# Side-chain changes in a nanobody against LAMTOR5

The target was Ragulator complex protein LAMTOR5 from Otophysi.

Target sequence: DNRLHIVASASIMEGALEQHLDDTMKNPAIVGVLCTDAQGHNLGCRGSLSDEHGGVVSVLAKQAASLTKDPTDSPTVCLESDSGNILVRTHGTITLAVHKMAS

Starting nanobody, numbered sequentially along the chain: AVQLQASGGGFVQPGGSLRLSCAASGFTFSSYPMGWFRQAPGKEREFVSAISYDGGSTYYADSVKGRFTISRDNSKNTVYLQMNSLRAEDTATYYCARYLTDFDFFPPDEEWYDVWGQGTQVTVSS

This is the structural model for those sequences.
Amino acid sequence: DNRLHIVASASIMEGALEQHLDDTMKNPAIVGVLCTDAQGHNLGCRGSLSDEHGGVVSVLAKQAASLTKDPTDSPTVCLESDSGNILVRTHGTITLAVHKMAS
Amino acid sequence: AVQLQASGGGFVQPGGSLRLSCAASGFTFSSYPMGWFRQAPGKEREFVSAISYDGGSTYYADSVKGRFTISRDNSKNTVYLQMNSLRAEDTATYYCARYLTDFDFFPPDEEWYDVWGQGTQVTVSS
């Protein structure tokens, strides 16, 4: 049963990931966090970043990675605006986005 | 309040040693990777070293590899930087910093550190 197997696996990963997301949000300067897979599927999120941002975040990280010659170089994309900074980075098959308020 | 307090800097001759300490308070220290950065006058702040939340992995800039050793004592909420074979070019203000998360393992990119200490001065001169 594929659905039961997938749910069980996601539940185990969600538990560990959910703790990391909660810990990240303890910083009062952080107003959002989002973690996606390589296709932009939402693996977990909090605050200002949500499911609707997954595709855009994943594409940004992929395009940024194409600008470097070193495949082990994982660049950070920093989007600065009046509503703060969004940091985006990919490690392996996971993409992480964090929304920090400007100081 | 979340705080990092770096100490242990000072004046030392080339070839000498110093041990920096960074005491953490106001958060669950054992859940976060930690890093050391430095900034010399007129230069951009640069990565020195980082350590995983449990101490199992350590990272070093090429310029300090083999001379500096990062460590942590989670029972004392403290991260350390043992600096040996110091050179004039190691002169800088050294900052400790808390990495934002422990599951996106560990870049030297300072933008991923969310809490910074005020720094401690290291001066290496003959």
């Amino acid at each position: 049963d594929n659905r039961l197997h997938i749910v069980a696996s996601a539940s185990i990963m969600e538990g560990a990931l959910e703790q990391h997301l909660d810990d990240t949000m303890k910083n009062p300067a952080i107003v959002g966090v989002l973690c996606t897979d390589a296709q932009g599927h939402n693996l977990g999120c909090r605050g200002s970043l949500s499911d609707e941002h997954g595709g855009v975040v994943s594409v940004l990280a992929k395009q940024a990675a194409s600008l470097t010659k070193d495949p082990t170089d994982s660049p950070t994309v920093c989007l600065e605006s009046d509503s703060g900074n969004i940091l985006v980075r990919t490690h392996g098959t996971i993409t992480l986005a964090v929304h920090k308020m400007a100081s | 309040a979340v705080q990092l307090q770096a100490s242990g800097g000072g004046f030392v001759q080339p070839g000498g040693s110093l041990r920096l300490s960074c005491a953490a308070s106001g958060f669950t220290f054992s859940s976060y990777p930690m890093g050391w950065f430095r900034q010399a006058p007129g230069k951009e702040r640069e990565f020195v070293s980082a350590i995983s939340y449990d101490g199992g992995s350590t990272y070093y800039a090429d310029s300090v590899k083999g001379r500096f050793t990062i460590s942590r004592d989670n029972s004392k909420n403290t991260v350390y930087l043992q600096m040996n074979s110091l050179r004039a070019e190691d002169t800088a203000t050294y900052y400790c910093a808390r990495y934002l998360t422990d599951f996106d393992f560990f870049p030297p990119d300072e933008e991923w550190y969310d809490v910074w200490g005020q720094g401690t001065q290291v001066t290496v001169s003959s």

Every structure and outcome here was predicted by computation, and none was measured at the bench.

## The CDR3 loop

Trial 1 changed F to Y at position 103, in the nanobody's CDR3, and was predicted to impair binding. Tyrosine keeps the aromatic ring and adds a hydroxyl, which is costly to bury without a partner. Neither the starting design nor this variant could be placed reliably on the target, however, so no contact explained the result. The start remained the incumbent.

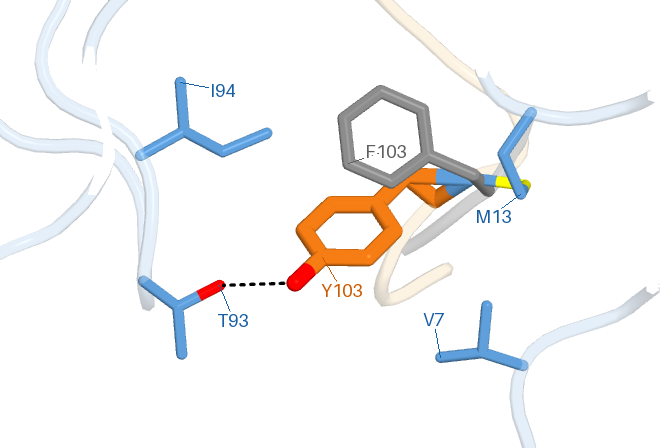
F to Y at position 103 near target V7, M13, T93 and I94, with the old binder laid onto the new pose, the old side chain gray, the new one orange and target residues blue. Throughout, dashed lines are the polar contacts of just the one model drawn; the text counts only contacts that most of the models share.

Trial 2 changed L to A at position 100, and predicted binding was weaker. Alanine removes most of leucine's hydrophobic bulk. With both poses uncertain, it was unclear whether that bulk had served the interface or the loop itself.

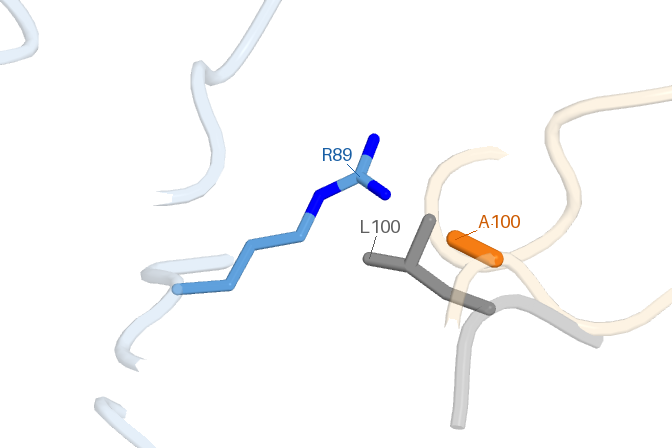
L to A at position 100 near target R89, with the old binder overlaid on the new pose.

In trial 3, L to Y at position 100 was predicted to be damaging as well. This side chain was larger than leucine and aromatic, so neither shrinking nor enlarging the residue had helped. Again there was no trustworthy pose to interpret.

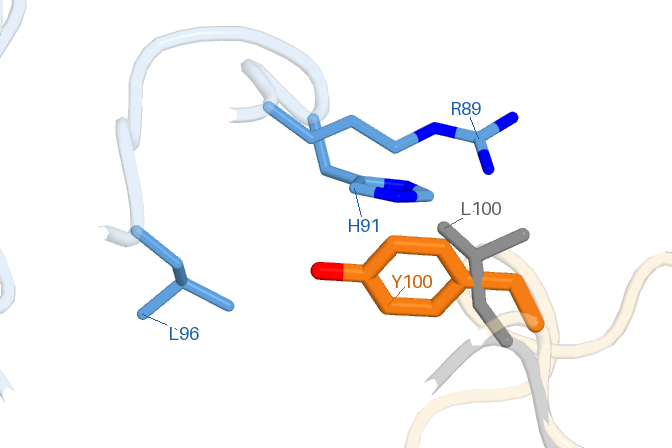
L to Y at position 100 near target R89, H91 and L96, with the old binder overlaid on the new pose.

Trial 4, W to L at position 112, was predicted to destabilize the complex. Leucine is hydrophobic but lacks tryptophan's broad face and its hydrogen-bonding ring NH. Either loss could have mattered, though the binder's placement was too uncertain to tell.

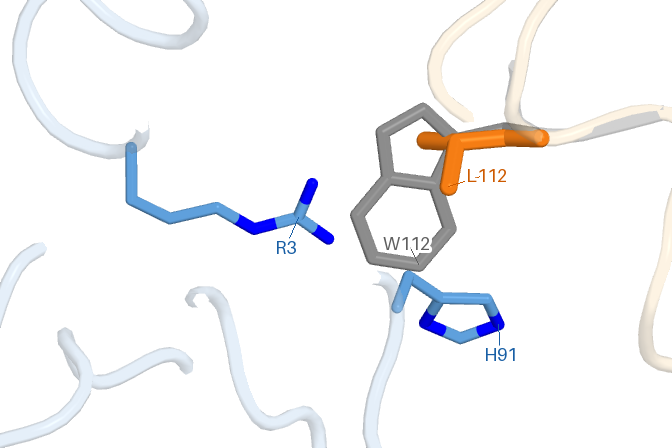
W to L at position 112 near target R3 and H91, with the old binder overlaid on the new pose.

Trial 5 changed D to Q at position 104 and gave weaker predicted binding. The change removed a negative charge and lengthened the side chain. No dependable contacts were available to explain the result, and the binder kept D104.

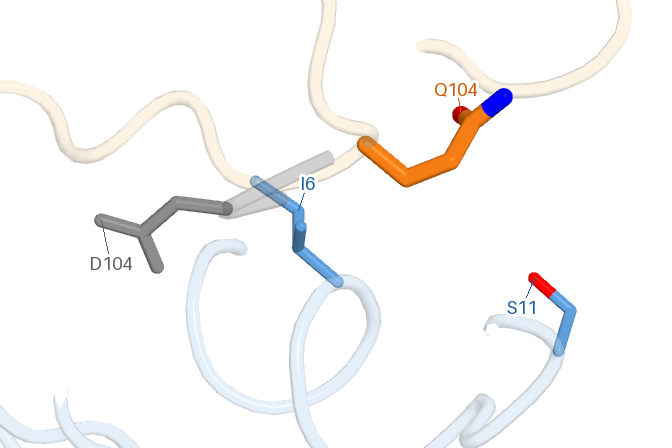
D to Q at position 104 near target I6 and S11, with the old binder overlaid on the new pose.

In trial 6, P to Q at position 107 was predicted to be tolerated, leaving binding about the same. Whereas the proline design had no reliable placement, Q107 was modelled lying against target R89 and hydrogen bonding to it. That plausible contact brought no clear advantage, so the change was not carried forward.

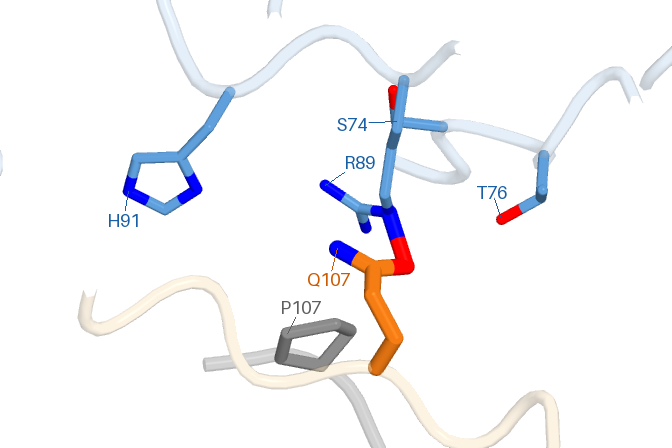
P to Q at position 107, with target S74, T76, R89 and H91.

Trial 7 changed W to F at position 112 and was predicted to impair binding. Phenylalanine, like leucine, fell short of tryptophan, suggesting that an aromatic ring alone was insufficient. The pose was too doubtful to say more.

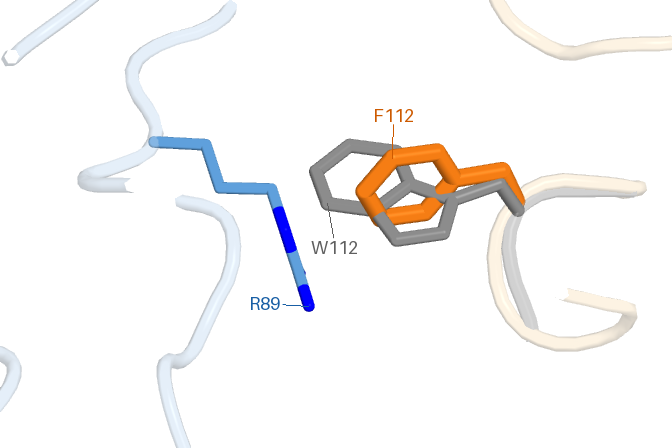
W to F at position 112 near target R89, with the old binder overlaid on the new pose.

With L to H at position 100 in trial 8, predicted binding was weaker. The docking stayed unresolved, so contacts offered no explanation. Alanine, tyrosine and histidine had all ranked below leucine, which may reflect a preference for a medium-sized aliphatic side chain.

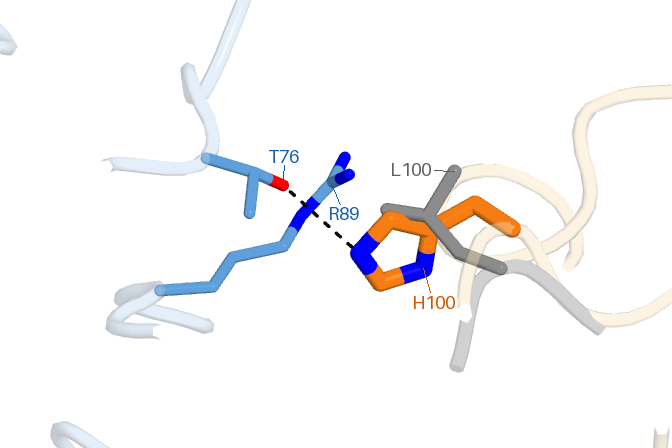
L to H at position 100 near target T76 and R89, with the old binder overlaid on the new pose.

Trial 9 changed P to F at position 107 and was predicted to stabilize the complex greatly. In place of the start's uncertain pose came a defined one, with F107 resting against the target's strand residues R89, T90, H91 and L96. A phenyl ring suits such a surface because it can lie along an arginine side chain and meet both histidine and leucine.

Glutamine had also removed the proline's backbone constraint, without a clear benefit, so the gain probably came from the ring's broader packing. This variant became the incumbent.

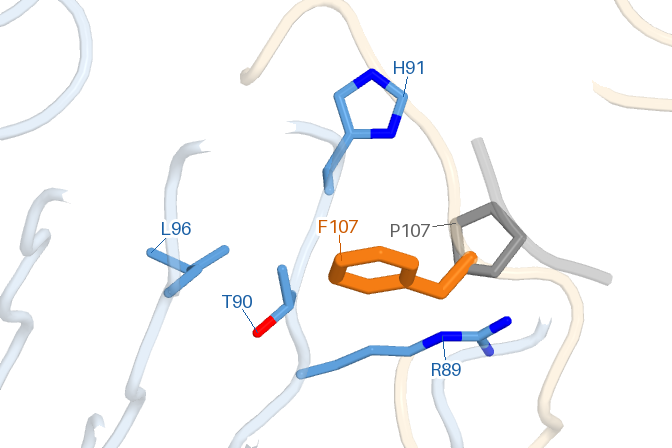
P to F at position 107, with target R89, T90, H91 and L96.

## CDR3 along the target helix

Trial 10 changed D to G at position 102, and predicted binding was stronger. D102 had hydrogen bonded to target H20 and T24, with a backbone bond to H20 as well, but it had also pressed against target D23, bringing two negative charges together. G102 bonded to both H20 and T24 through its backbone. Nearby, binder F103 gained contact with target L21 and lost it with C35, while binder D104 settled against target H20.

Glycine likely relieved the repulsion and let the main chain fit the helix while still supplying hydrogen bonds. The new incumbent carried both G102 and F107.

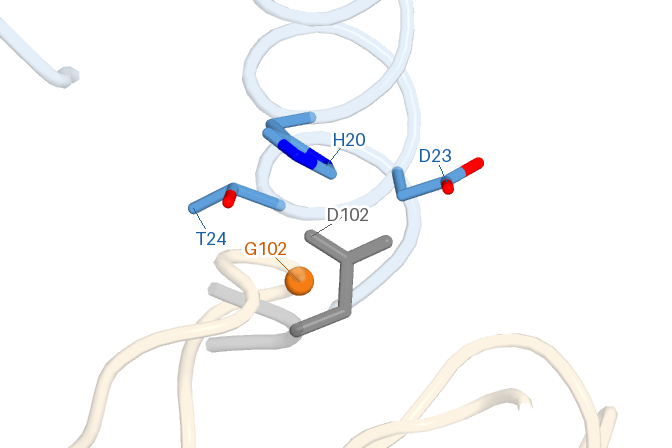
D to G at position 102, with target H20, D23 and T24.

In trial 11, F to T at position 103 was predicted to be highly damaging. F103 had nestled among target L17, H20 and L21 on the helix and L96 on a strand. Threonine only grazed target H20, T24 and L96, and the backbone hydrogen bond from binder L100 to target N27 also disappeared. A short, polar side chain apparently could not fill this leucine-rich space between helix and sheet, and F103 was retained.

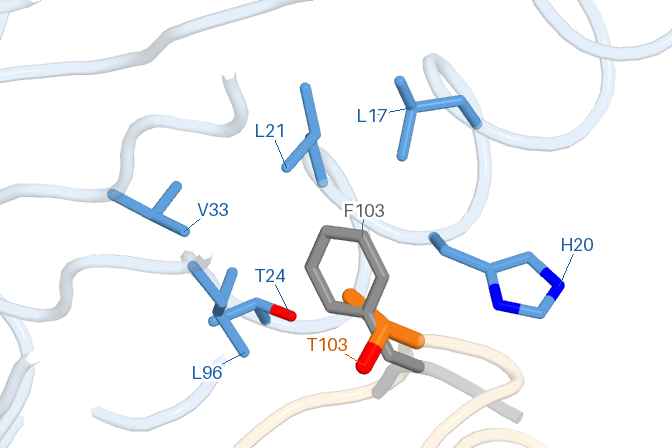
F to T at position 103, with target L17, H20, L21, T24, V33 and L96.

## CDR3 across the target strands

Trial 12 repeated W to F at position 112, now in the incumbent carrying G102 and F107, and predicted binding was far weaker. W112 had hydrogen bonded to target T76 and spread across T76, L87, V88, R89, L96 and V98. Phenylalanine reached only T76 and L87 and had no donor for the hydrogen bond.

Binder F103 regained contact with target C35, and binder E111 formed a backbone hydrogen bond to target K100, but these evidently did not compensate. The site seemed to favor the indole's reach, its NH, or both.

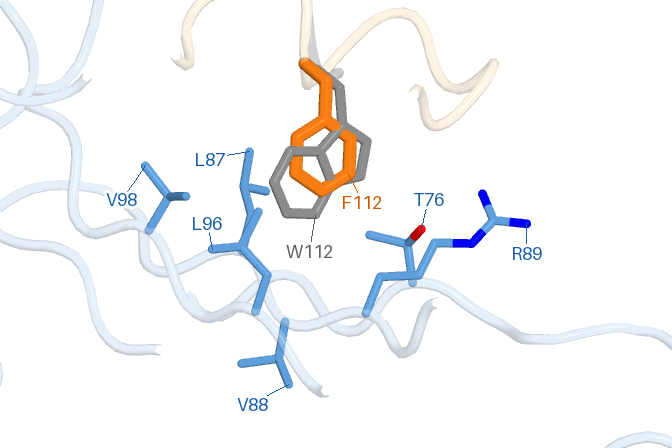
W to F at position 112, with target T76, L87, V88, R89, L96 and V98.

Trial 13, W to E at position 112, was predicted to destabilize the complex severely. Tryptophan's extensive contacts gave way to a binder that could no longer be placed with confidence. Glutamate might in principle pair with target R89, but much of this patch is leucine and valine, poor company for a charge. Loss of the large ring was the simplest explanation covering all three replacements tried here, and W112 stayed.

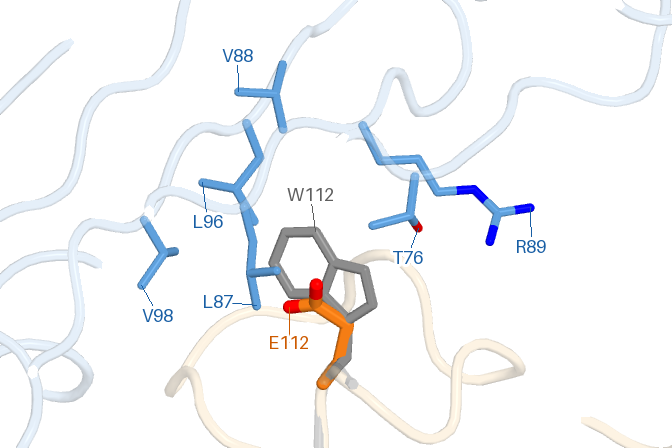
W to E at position 112, with the variant laid onto the earlier design's pose beside target T76, L87, V88, R89, L96 and V98.

## Around target T24 and K26

Trial 14 changed T to F at position 101 and was predicted to impair binding sharply. T101 had sat against target T24, whereas the variant had no dependable pose. The ring may have been too bulky where the loop ran close to the helix, although no reliable contacts could confirm that. The incumbent was unchanged.

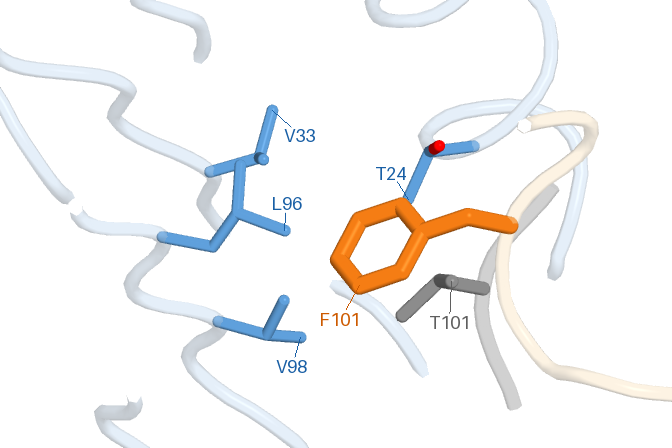
T to F at position 101, with target T24, V33, L96 and V98.

Trial 15 changed S to D at position 31, in CDR1, and was predicted to improve binding. Serine had only brushed target D23 and K26, while aspartate formed a salt bridge with K26. The comparison with position 102 was instructive: an aspartate there had crowded target D23, but here it reached a positive charge on the same helix. The immediate neighbor probably decided whether an acid helped. D31 joined G102 and F107 in the incumbent.

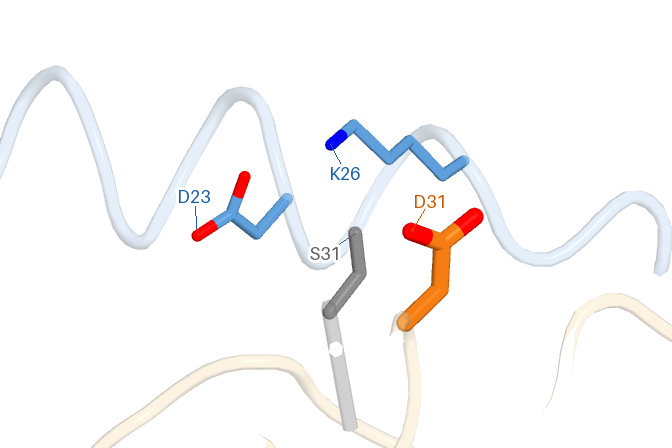
S to D at position 31, with target D23 and K26.

## Around target H91 and I94

In trial 16, F to H at position 105 made predicted binding much weaker. F105 had lain against target H91, I94 and L96, and histidine kept only the contact with H91. Its smaller, more polar ring was presumably a poor match for the two aliphatic side chains, and the change was dropped.

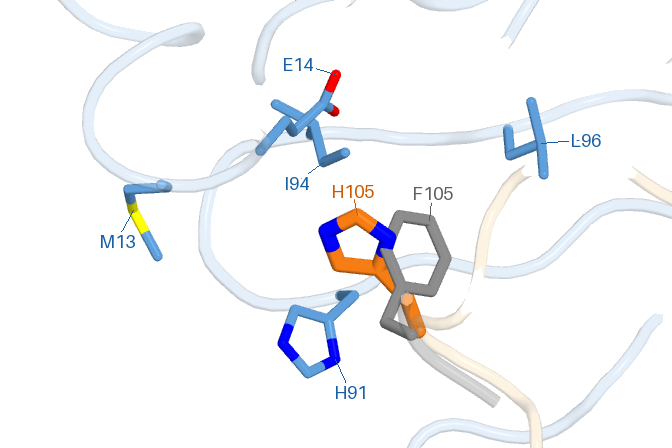
F to H at position 105, with target M13, E14, H91, I94 and L96.

## The interface as a whole

The best design overall came from trial 15. It combined S to D at position 31, D to G at position 102 and P to F at position 107. Its interface was modelled with confidence, and its predicted binding was far stronger than the start's.

Final nanobody: AVQLQASGGGFVQPGGSLRLSCAASGFTFSDYPMGWFRQAPGKEREFVSAISYDGGSTYYADSVKGRFTISRDNSKNTVYLQMNSLRAEDTATYYCARYLTGFDFFFPDEEWYDVWGQGTQVTVSS

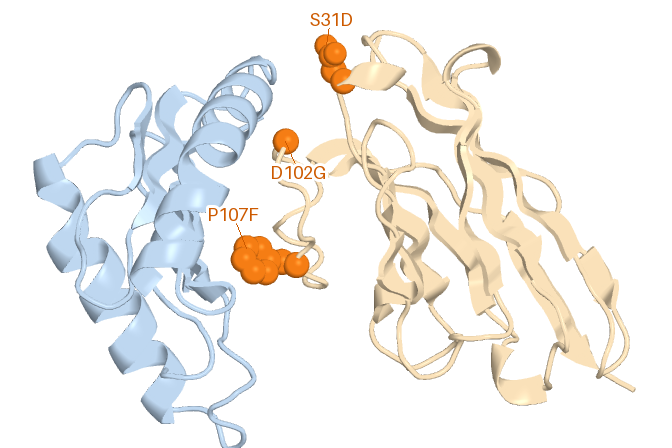
The final complex, with the target pale blue, the binder pale orange and the side chains that differ from the start shown as orange spheres.

Against this target, the predictions favored an interface carried by large aromatic side chains in CDR3. Binder F103 filled the space by target L17, H20, L21 and L96, and binder F105 covered target H91, I94 and L96. Binder F107 lay along target R89 to H91, while binder W112 spanned the strands and hydrogen bonded to target T76.

Near the helix, the preference was for compact binder residues, with threonine at 101 and glycine at 102. Leucine was favored at 100, where it touched target I30 and K100 and bonded through its backbone to N27. Acidic side chains fitted where they had a basic partner, as binder D31 did with target K26. Binder D109 paired similarly with target R89, though it was never varied.

The predictions argued against smaller or more polar residues at binder positions 103, 105 and 112, a bulky ring at 101, and a negative charge at 102 pressed against target D23.